# Shaping a minibinder against YlxH

YlxH is a flagellum site-determining protein from Bacillota. The site considered here is formed mainly by two helical stretches and the loop leading into the first, and it mixes hydrophobic surface with charged side chains. The binder is an 89-residue helical miniprotein.

Target sequence: MSDQAERLRQMTQNSSIPKSPIIKQGPKSRVITVTSGKGGVGKTNFTVNLALALAAFGQKVLVIDADFGMANVEVVLGCSSSYNVLNLLEDGLSLTDVVTEGPRGIKFMAGGSGMYHLANMSDIHLQHIVSQISLFDNWADIVLIDTGAGLSRNVLNFVIAADEVIIITTPEPTAITDAYAMMKAYGAQQGIAPLRLVVNRILDLDEGQMVVDKLMRVSQRFLQVSVNNLGYVYEDRNMVKAVKNQVPLLLTFPDSISSRCIANIAQRLLSVSGEAPQRPRGMKGFFRKFLEFIG

Starting binder: MSKKEIRKKTRQELLEMFEHLRDEIKEHPELFFSDDDSDEENEKKIEKILKKKDFLISILKDIDDEELKKNEELISKIYDVLQEVWKLL

Predicted structure:
Amino acid sequence: MSDQAERLRQMTQNSSIPKSPIIKQGPKSRVITVTSGKGGVGKTNFTVNLALALAAFGQKVLVIDADFGMANVEVVLGCSSSYNVLNLLEDGLSLTDVVTEGPRGIKFMAGGSGMYHLANMSDIHLQHIVSQISLFDNWADIVLIDTGAGLSRNVLNFVIAADEVIIITTPEPTAITDAYAMMKAYGAQQGIAPLRLVVNRILDLDEGQMVVDKLMRVSQRFLQVSVNNLGYVYEDRNMVKAVKNQVPLLLTFPDSISSRCIANIAQRLLSVSGEAPQRPRGMKGFFRKFLEFIG
Amino acid sequence: MSKKEIRKKTRQELLEMFEHLRDEIKEHPELFFSDDDSDEENEKKIEKILKKKDFLISILKDIDDEELKKNEELISKIYDVLQEVWKLL
């Protein structure tokens, strides 16, 4: 039937399929969710600057803003986005149309509430979005997903679906207790990826080490969740200045102590790739697992 | 948190912080356990710190920001309770 064949051709033509076959050669993208149990810990600023640090190490990085919190990633980057993941259903739009170019070649996409609408789509629409999402695995080495703050079902769904999880906290008691609550919820959902801790806004290393040691000890004793220390970021006034100027910290103040801290964390994250999970699910696998949790 | 940082916060911000921290301690008491102590000793320490928080919460509900900022004794007590929580962590 010619109408059926025409629809299939249109679906194929609207797909920005890279030259690679459906089965990606070599490692799939590492999908890393950056989350926190509490707002105000500097999570989005960290995520954007981690992406820039990784790009400086030659990585192709996609940042997904997974918070309805009104373009927090855009504010830190000084960029704007007109599209989100649902726009991939529109005729004539491709991966390059829905992704915004950022500094150092990083790419950014808004994905927040659009991801939850996917549960109600037809099989044909879901297949199209899955094929487009799979193209990120061909391009991106690392996908960073910046979640909303706090502990909610929506945030937890992003955390559980990811290949790796970074929990960012601070030495403040409420931030520590909320980080633990996130770890506990992750363990209760039988999350298997190791949790990686970043302690932001430290005044000295002893303070940061104490936070990590406590969280690792209680996780081992009570949660049976693997937790690793990914590093620390010193308190730095330049971080506030960068956000106010809408130019990322690593671009405006590359020699600041906090910029160097974030670069060190990026380097550690890449060293872990030699010891990374043997089979990261990538963006395609992330998407499928995410749909299982919201369906 | 230093006393200087405490003075910068409003009464409402401090109240919300203590109410939240109280709720998290009740929900996740094991975060504050010492391996050196028995379960009973740990539970007593947690009960003691929760009572101190309930007292501070009651005071914060009854004052305004002007009263808070000039009450050096209250600021010191807030600091001491936060330090005690920190030491238990």

All structures and outcomes described here were computed, not measured.

In the starting model, binder helix 2 lay against target Pro173, Thr174, Thr177 and Asp178. The following loop reached across target Tyr180, Lys184, Lys214 and Val218, while the binder's C-terminal end covered Pro173 and Ile176. Each step was made on the current lead, initially this design, and judged against it.

## Helix 2, the loop and the C-terminus

The predicted grip of the Met17→Glu + Glu24→Gln variant on the target tightened. Binder Glu24 had packed against target Thr177, but with its carboxylate near that of Asp178. Glutamine only brushed this patch and carried no charge, so relief of repulsion is the likely explanation. Position 17 grazed target Thr174 before and after, though its contribution cannot be separated. Both substitutions were kept.

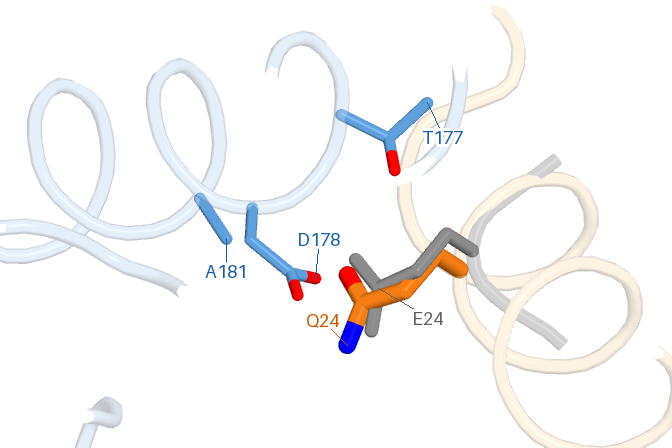
Glu24→Gln beside target Thr177, Asp178 and Ala181, with the old side chain gray, the new one orange and target residues blue. In every panel, a dashed line is a polar contact in that particular model; the discussion ignores those that don't recur across predictions.

When Phe32→Tyr + Leu88→Ala was introduced, the modelled complex was essentially no different. Tyrosine exchanged packing against target Thr177 for a hydrogen bond to it, and alanine gave up a marginal contact with target Lys214. Binder Glu17 and Leu89 also gained hydrogen bonds. Such bonds replace ones made to water, which may be why they brought no net benefit. The current lead stood.

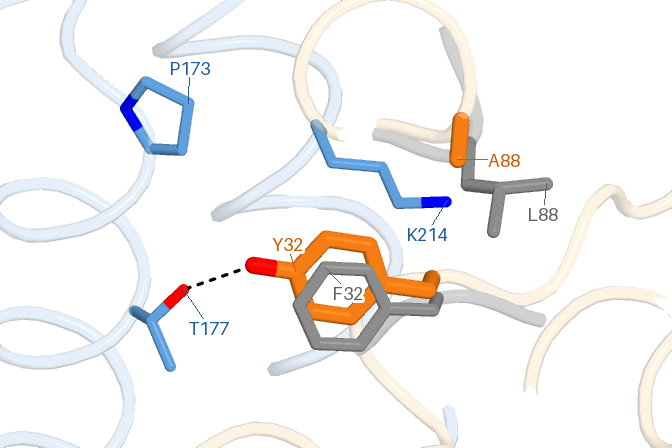
Phe32→Tyr + Leu88→Ala with target Pro173, Thr177 and Lys214.

Against the target, the Phe33→Asp + Leu89→Glu variant was predicted to perform worse than the current lead. Position 33 retained its backbone hydrogen bond to target Lys214. Glu89, however, abandoned the leucine's packing against target Pro173 and Ile176, and binder Trp86 lost Pro171. Although binder Leu82 picked up Pro173, trading hydrophobic side chains for carboxylates probably suited this surface poorly. The pair was dropped.

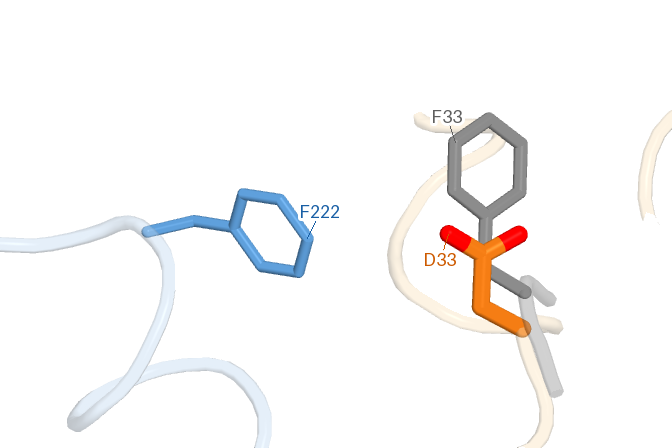
Phe33→Asp with target Phe222.

The computed grip of the Leu21→Trp + Asp39→Tyr variant neither tightened nor loosened. Tryptophan still covered target Pro173 and Thr174, and added packing and a hydrogen bond at Thr177. Meanwhile binder Phe32 lost that threonine, and position 39 lost a glancing contact with target Arg221. Gains and losses may have cancelled, and neither substitution was kept.

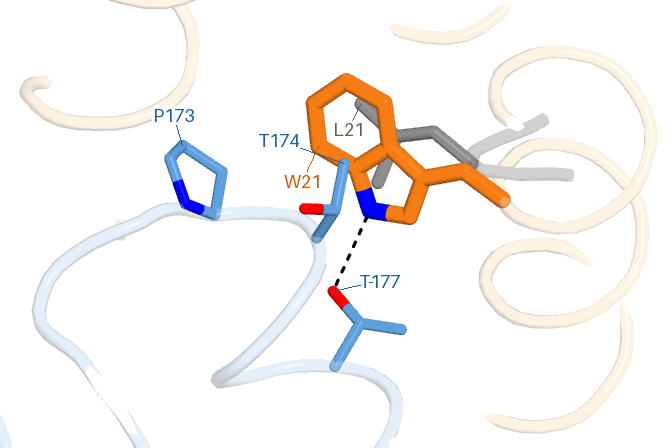
Leu21→Trp with target Pro173, Thr174 and Thr177.

With Glu30→Leu + Val85→Ile, the complex was predicted to be far weaker. The variant could not be placed reliably on the target, so only the old contacts offer clues. Binder Glu30 had formed a salt bridge with target Lys184, hydrogen-bonded to Tyr180, and rested against Tyr180 and Phe222. Leucine can make neither polar interaction, a plausible cause, though enlarging binder Val85 beside target Pro173 may also have hurt. Both were discarded.

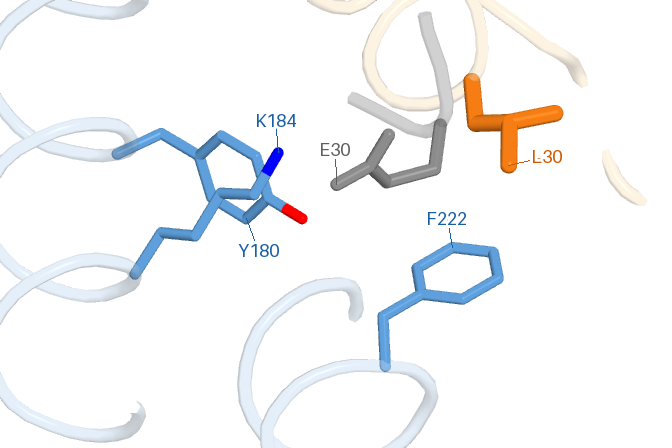
Glu30→Leu with target Tyr180, Lys184 and Phe222.

The His20→Lys + Leu31→Met variant performed better than the current lead in the prediction. Lysine turned a hydrogen bond with target Asp178 into a salt bridge. Flexible methionine kept target Tyr180 and Val218, while shifting its other packing from Thr177 and Lys214 to the more hydrophobic Ile176 and Leu215. Binder Gln24 also gained a hydrogen bond to the backbone of target Thr174. Either substitution could account for the gain, and both went forward.

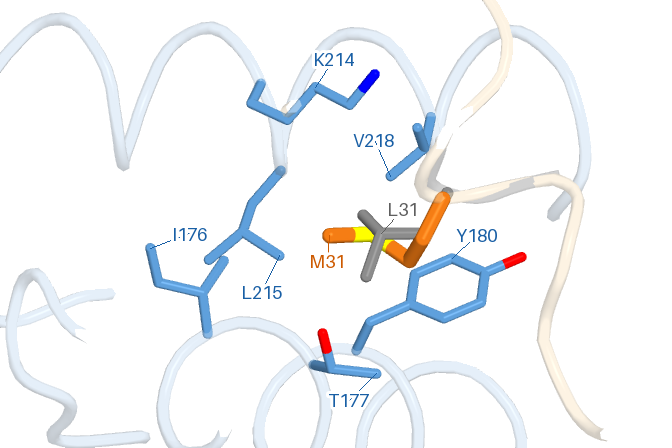
Leu31→Met among target Ile176, Thr177, Tyr180, Lys214, Leu215 and Val218.

The modelled grip of the His28→Trp + Leu89→Trp variant loosened sharply. Trp28 stayed against target Tyr180 and Ala181 and reached Thr177, but lost the histidine's packing and hydrogen bond with Lys184. Trp89 touched more than leucine had, adding target Ile176, Lys214 and Arg217. Two bulky indoles may have been hard to accommodate, but the contacts do not explain so large a loss. The pair was rejected.

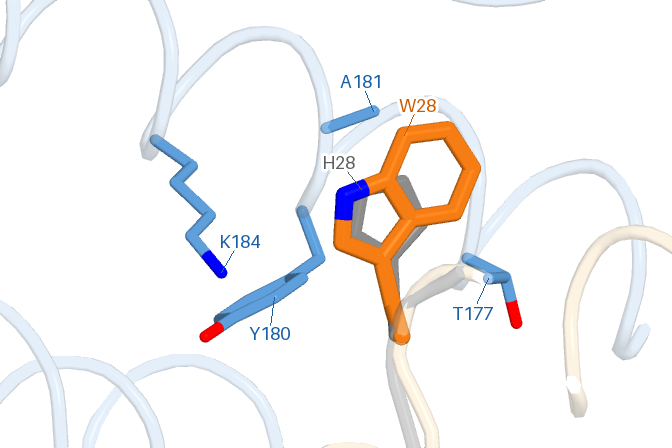
His28→Trp with target Thr177, Tyr180, Ala181 and Lys184.

## The supporting helices and the central patch

When Ile46→Arg + Leu68→Phe was introduced, the predicted complex was tighter. These positions, in binder helices 3 and 4, had no persistent contact with the target before or after. Binder Met31 and Phe33 actually shed contacts, so the interface does not explain the result; an effect on the binder's own fold is possible. This variant became the current lead.

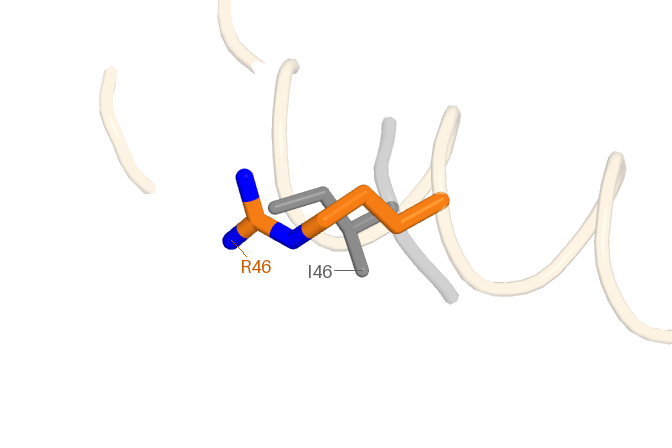
Ile46→Arg, with no target residue close enough to be drawn.

The Lys20→Phe + Leu89→Phe variant was computed to perform far worse than the current lead, and no dependable binding arrangement emerged. Phenylalanine could not replace the salt bridge from binder Lys20 to target Asp178, and a ring at 89 may have fitted less well than leucine against target Pro173. Either could be responsible, and neither was retained.

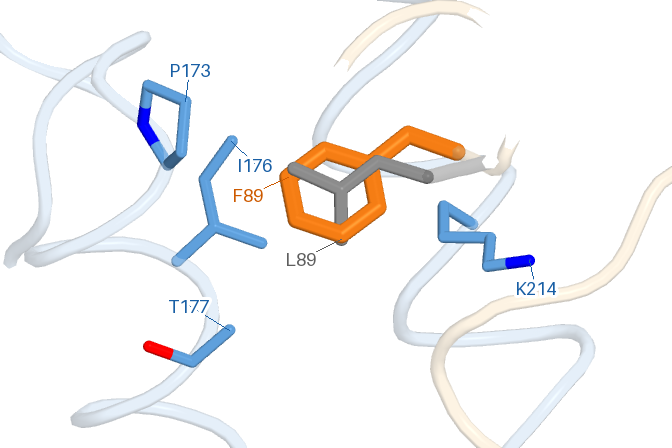
Leu89→Phe with target Pro173, Ile176, Thr177 and Lys214.

The predicted grip of the Met31→Phe + Leu56→Ile variant tightened. Phenylalanine preserved the contacts with target Ile176, Tyr180, Lys214 and Val218, including the backbone hydrogen bond to Lys214, and added Thr177 and Leu215. It thus covered everything that leucine and methionine had each covered in part, suggesting that a broad, rigid ring fills this patch better. Ile56, in binder helix 3, stayed off the interface but could have contributed indirectly. Both were carried forward.

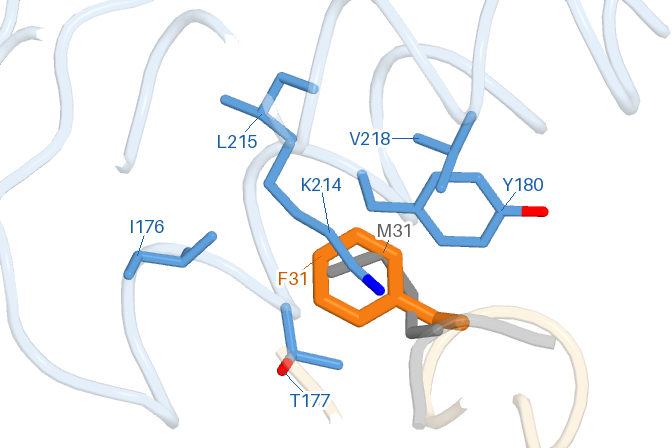
Met31→Phe among target Ile176, Thr177, Tyr180, Lys214, Leu215 and Val218.

## The N-terminal region and the loop's polar edge

With Glu5→Gln + Lys8→Glu, the modelled complex was weaker. Neither original residue in binder helix 1 held a lasting contact in the current lead, and Gln5 merely grazed target Leu203. At target Pro173, binder Val85 gained packing as Trp86 lost it. These small shifts offer no clear cause. The current lead was unchanged.

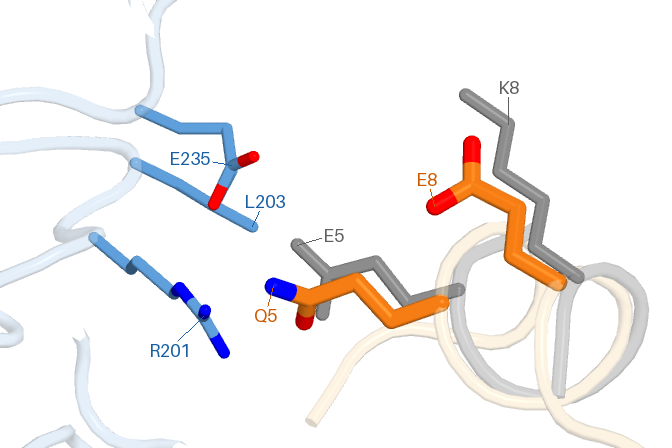
Glu5→Gln + Lys8→Glu, with the old binder laid onto the new pose and target Arg201, Leu203 and Glu235 drawn.

The Glu5→Gln + Ile49→Met variant was predicted to fare far worse than the current lead. Neither position engaged the target, yet binder Leu21 lost its packing against target Pro173, and binder Phe33 lost Val218 and Arg221. Changing Ile49 in helix 3 may have disturbed the support for those residues, although Gln5, shared with the previous step, cannot be cleared. Both substitutions were set aside.

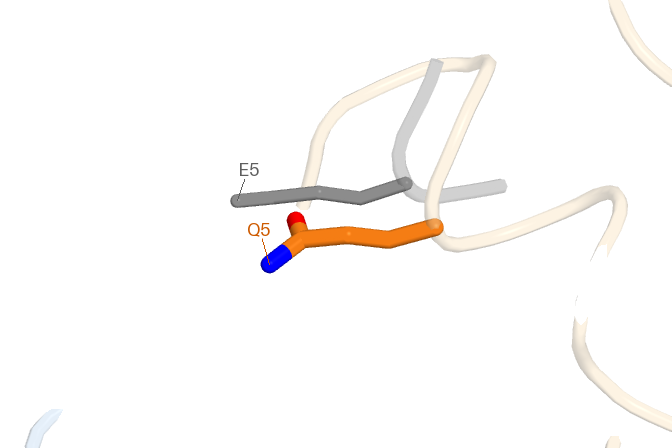
Glu5→Gln, with no target residue near enough to be shown.

The computed grip of the Lys9→Tyr + His28→Tyr variant stayed about the same. Tyr28 kept the packing against target Tyr180, Ala181 and Lys184, but not the hydrogen bond to the lysine. Binder Tyr9 brushed target Glu172, and binder Glu17 gained a salt bridge with target Lys38. The histidine's hydrogen bond therefore seems dispensable or compensable, and is unlikely by itself to explain the earlier tryptophan result. The pair was not adopted.

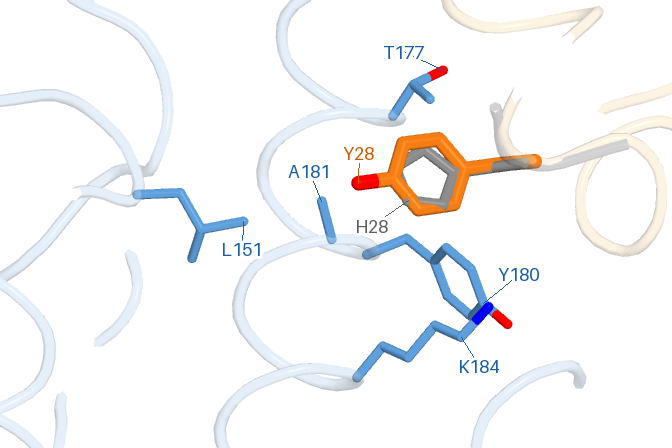
His28→Tyr with target Leu151, Thr177, Tyr180, Ala181 and Lys184.

When Glu30→Met + Leu88→Ile was introduced, the predicted complex was far weaker, with no trustworthy placement of the binder. Like leucine, methionine cannot supply the glutamate's polar bonds to target Tyr180 and Lys184. Branched isoleucine might also have upset the backbone hydrogen bond from binder position 88 to target Lys214. Still, two similar results on removing Glu30 point toward its carboxylate. The variant was discarded.

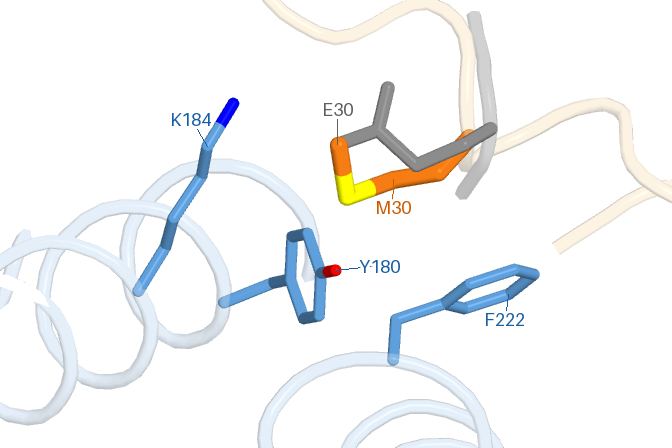
Glu30→Met with target Tyr180, Lys184 and Phe222.

## The interface as a whole

The best design combined Met17→Glu + His20→Lys + Glu24→Gln + Leu31→Phe + Ile46→Arg + Leu56→Ile + Leu68→Phe. It was predicted to bind far better than the start, with a confidently modelled interface.

Final binder: MSKKEIRKKTRQELLEEFEKLRDQIKEHPEFFFSDDDSDEENEKKREKILKKKDFIISILKDIDDEEFKKNEELISKIYDVLQEVWKLL

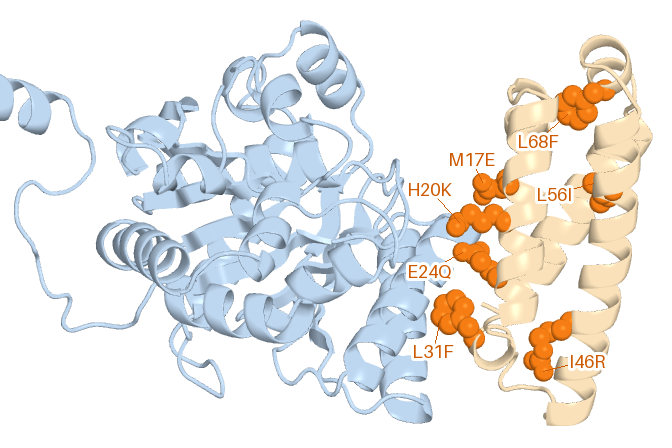
The whole final complex, with the target pale blue, the binder pale orange and side chains that differ from the start as orange spheres.

The predictions favor a large hydrophobic residue at binder position 31, with phenylalanine in the best design spanning target Ile176, Tyr180, Leu215 and Val218. Binder Leu21, Phe32, Phe33, Trp86 and Leu89 extend that nonpolar cover. Around it, they favor complementary polar groups: binder Lys20 and neutral Gln24 facing target Asp178, and binder Glu30 facing Tyr180 and Lys184. Binder Asp35, never varied, pairs with target Arg217 and Arg221, and position 28 appears to accept histidine or tyrosine.

Because substitutions came in pairs, the cautions are inferences. The models argue against nonpolar replacements for binder Lys20 or Glu30, acids at 33 and 89, tryptophan at 28 and aromatic rings at 89. They also favor care with the supporting helices, where substitutions away from the target moved predicted binding in both directions.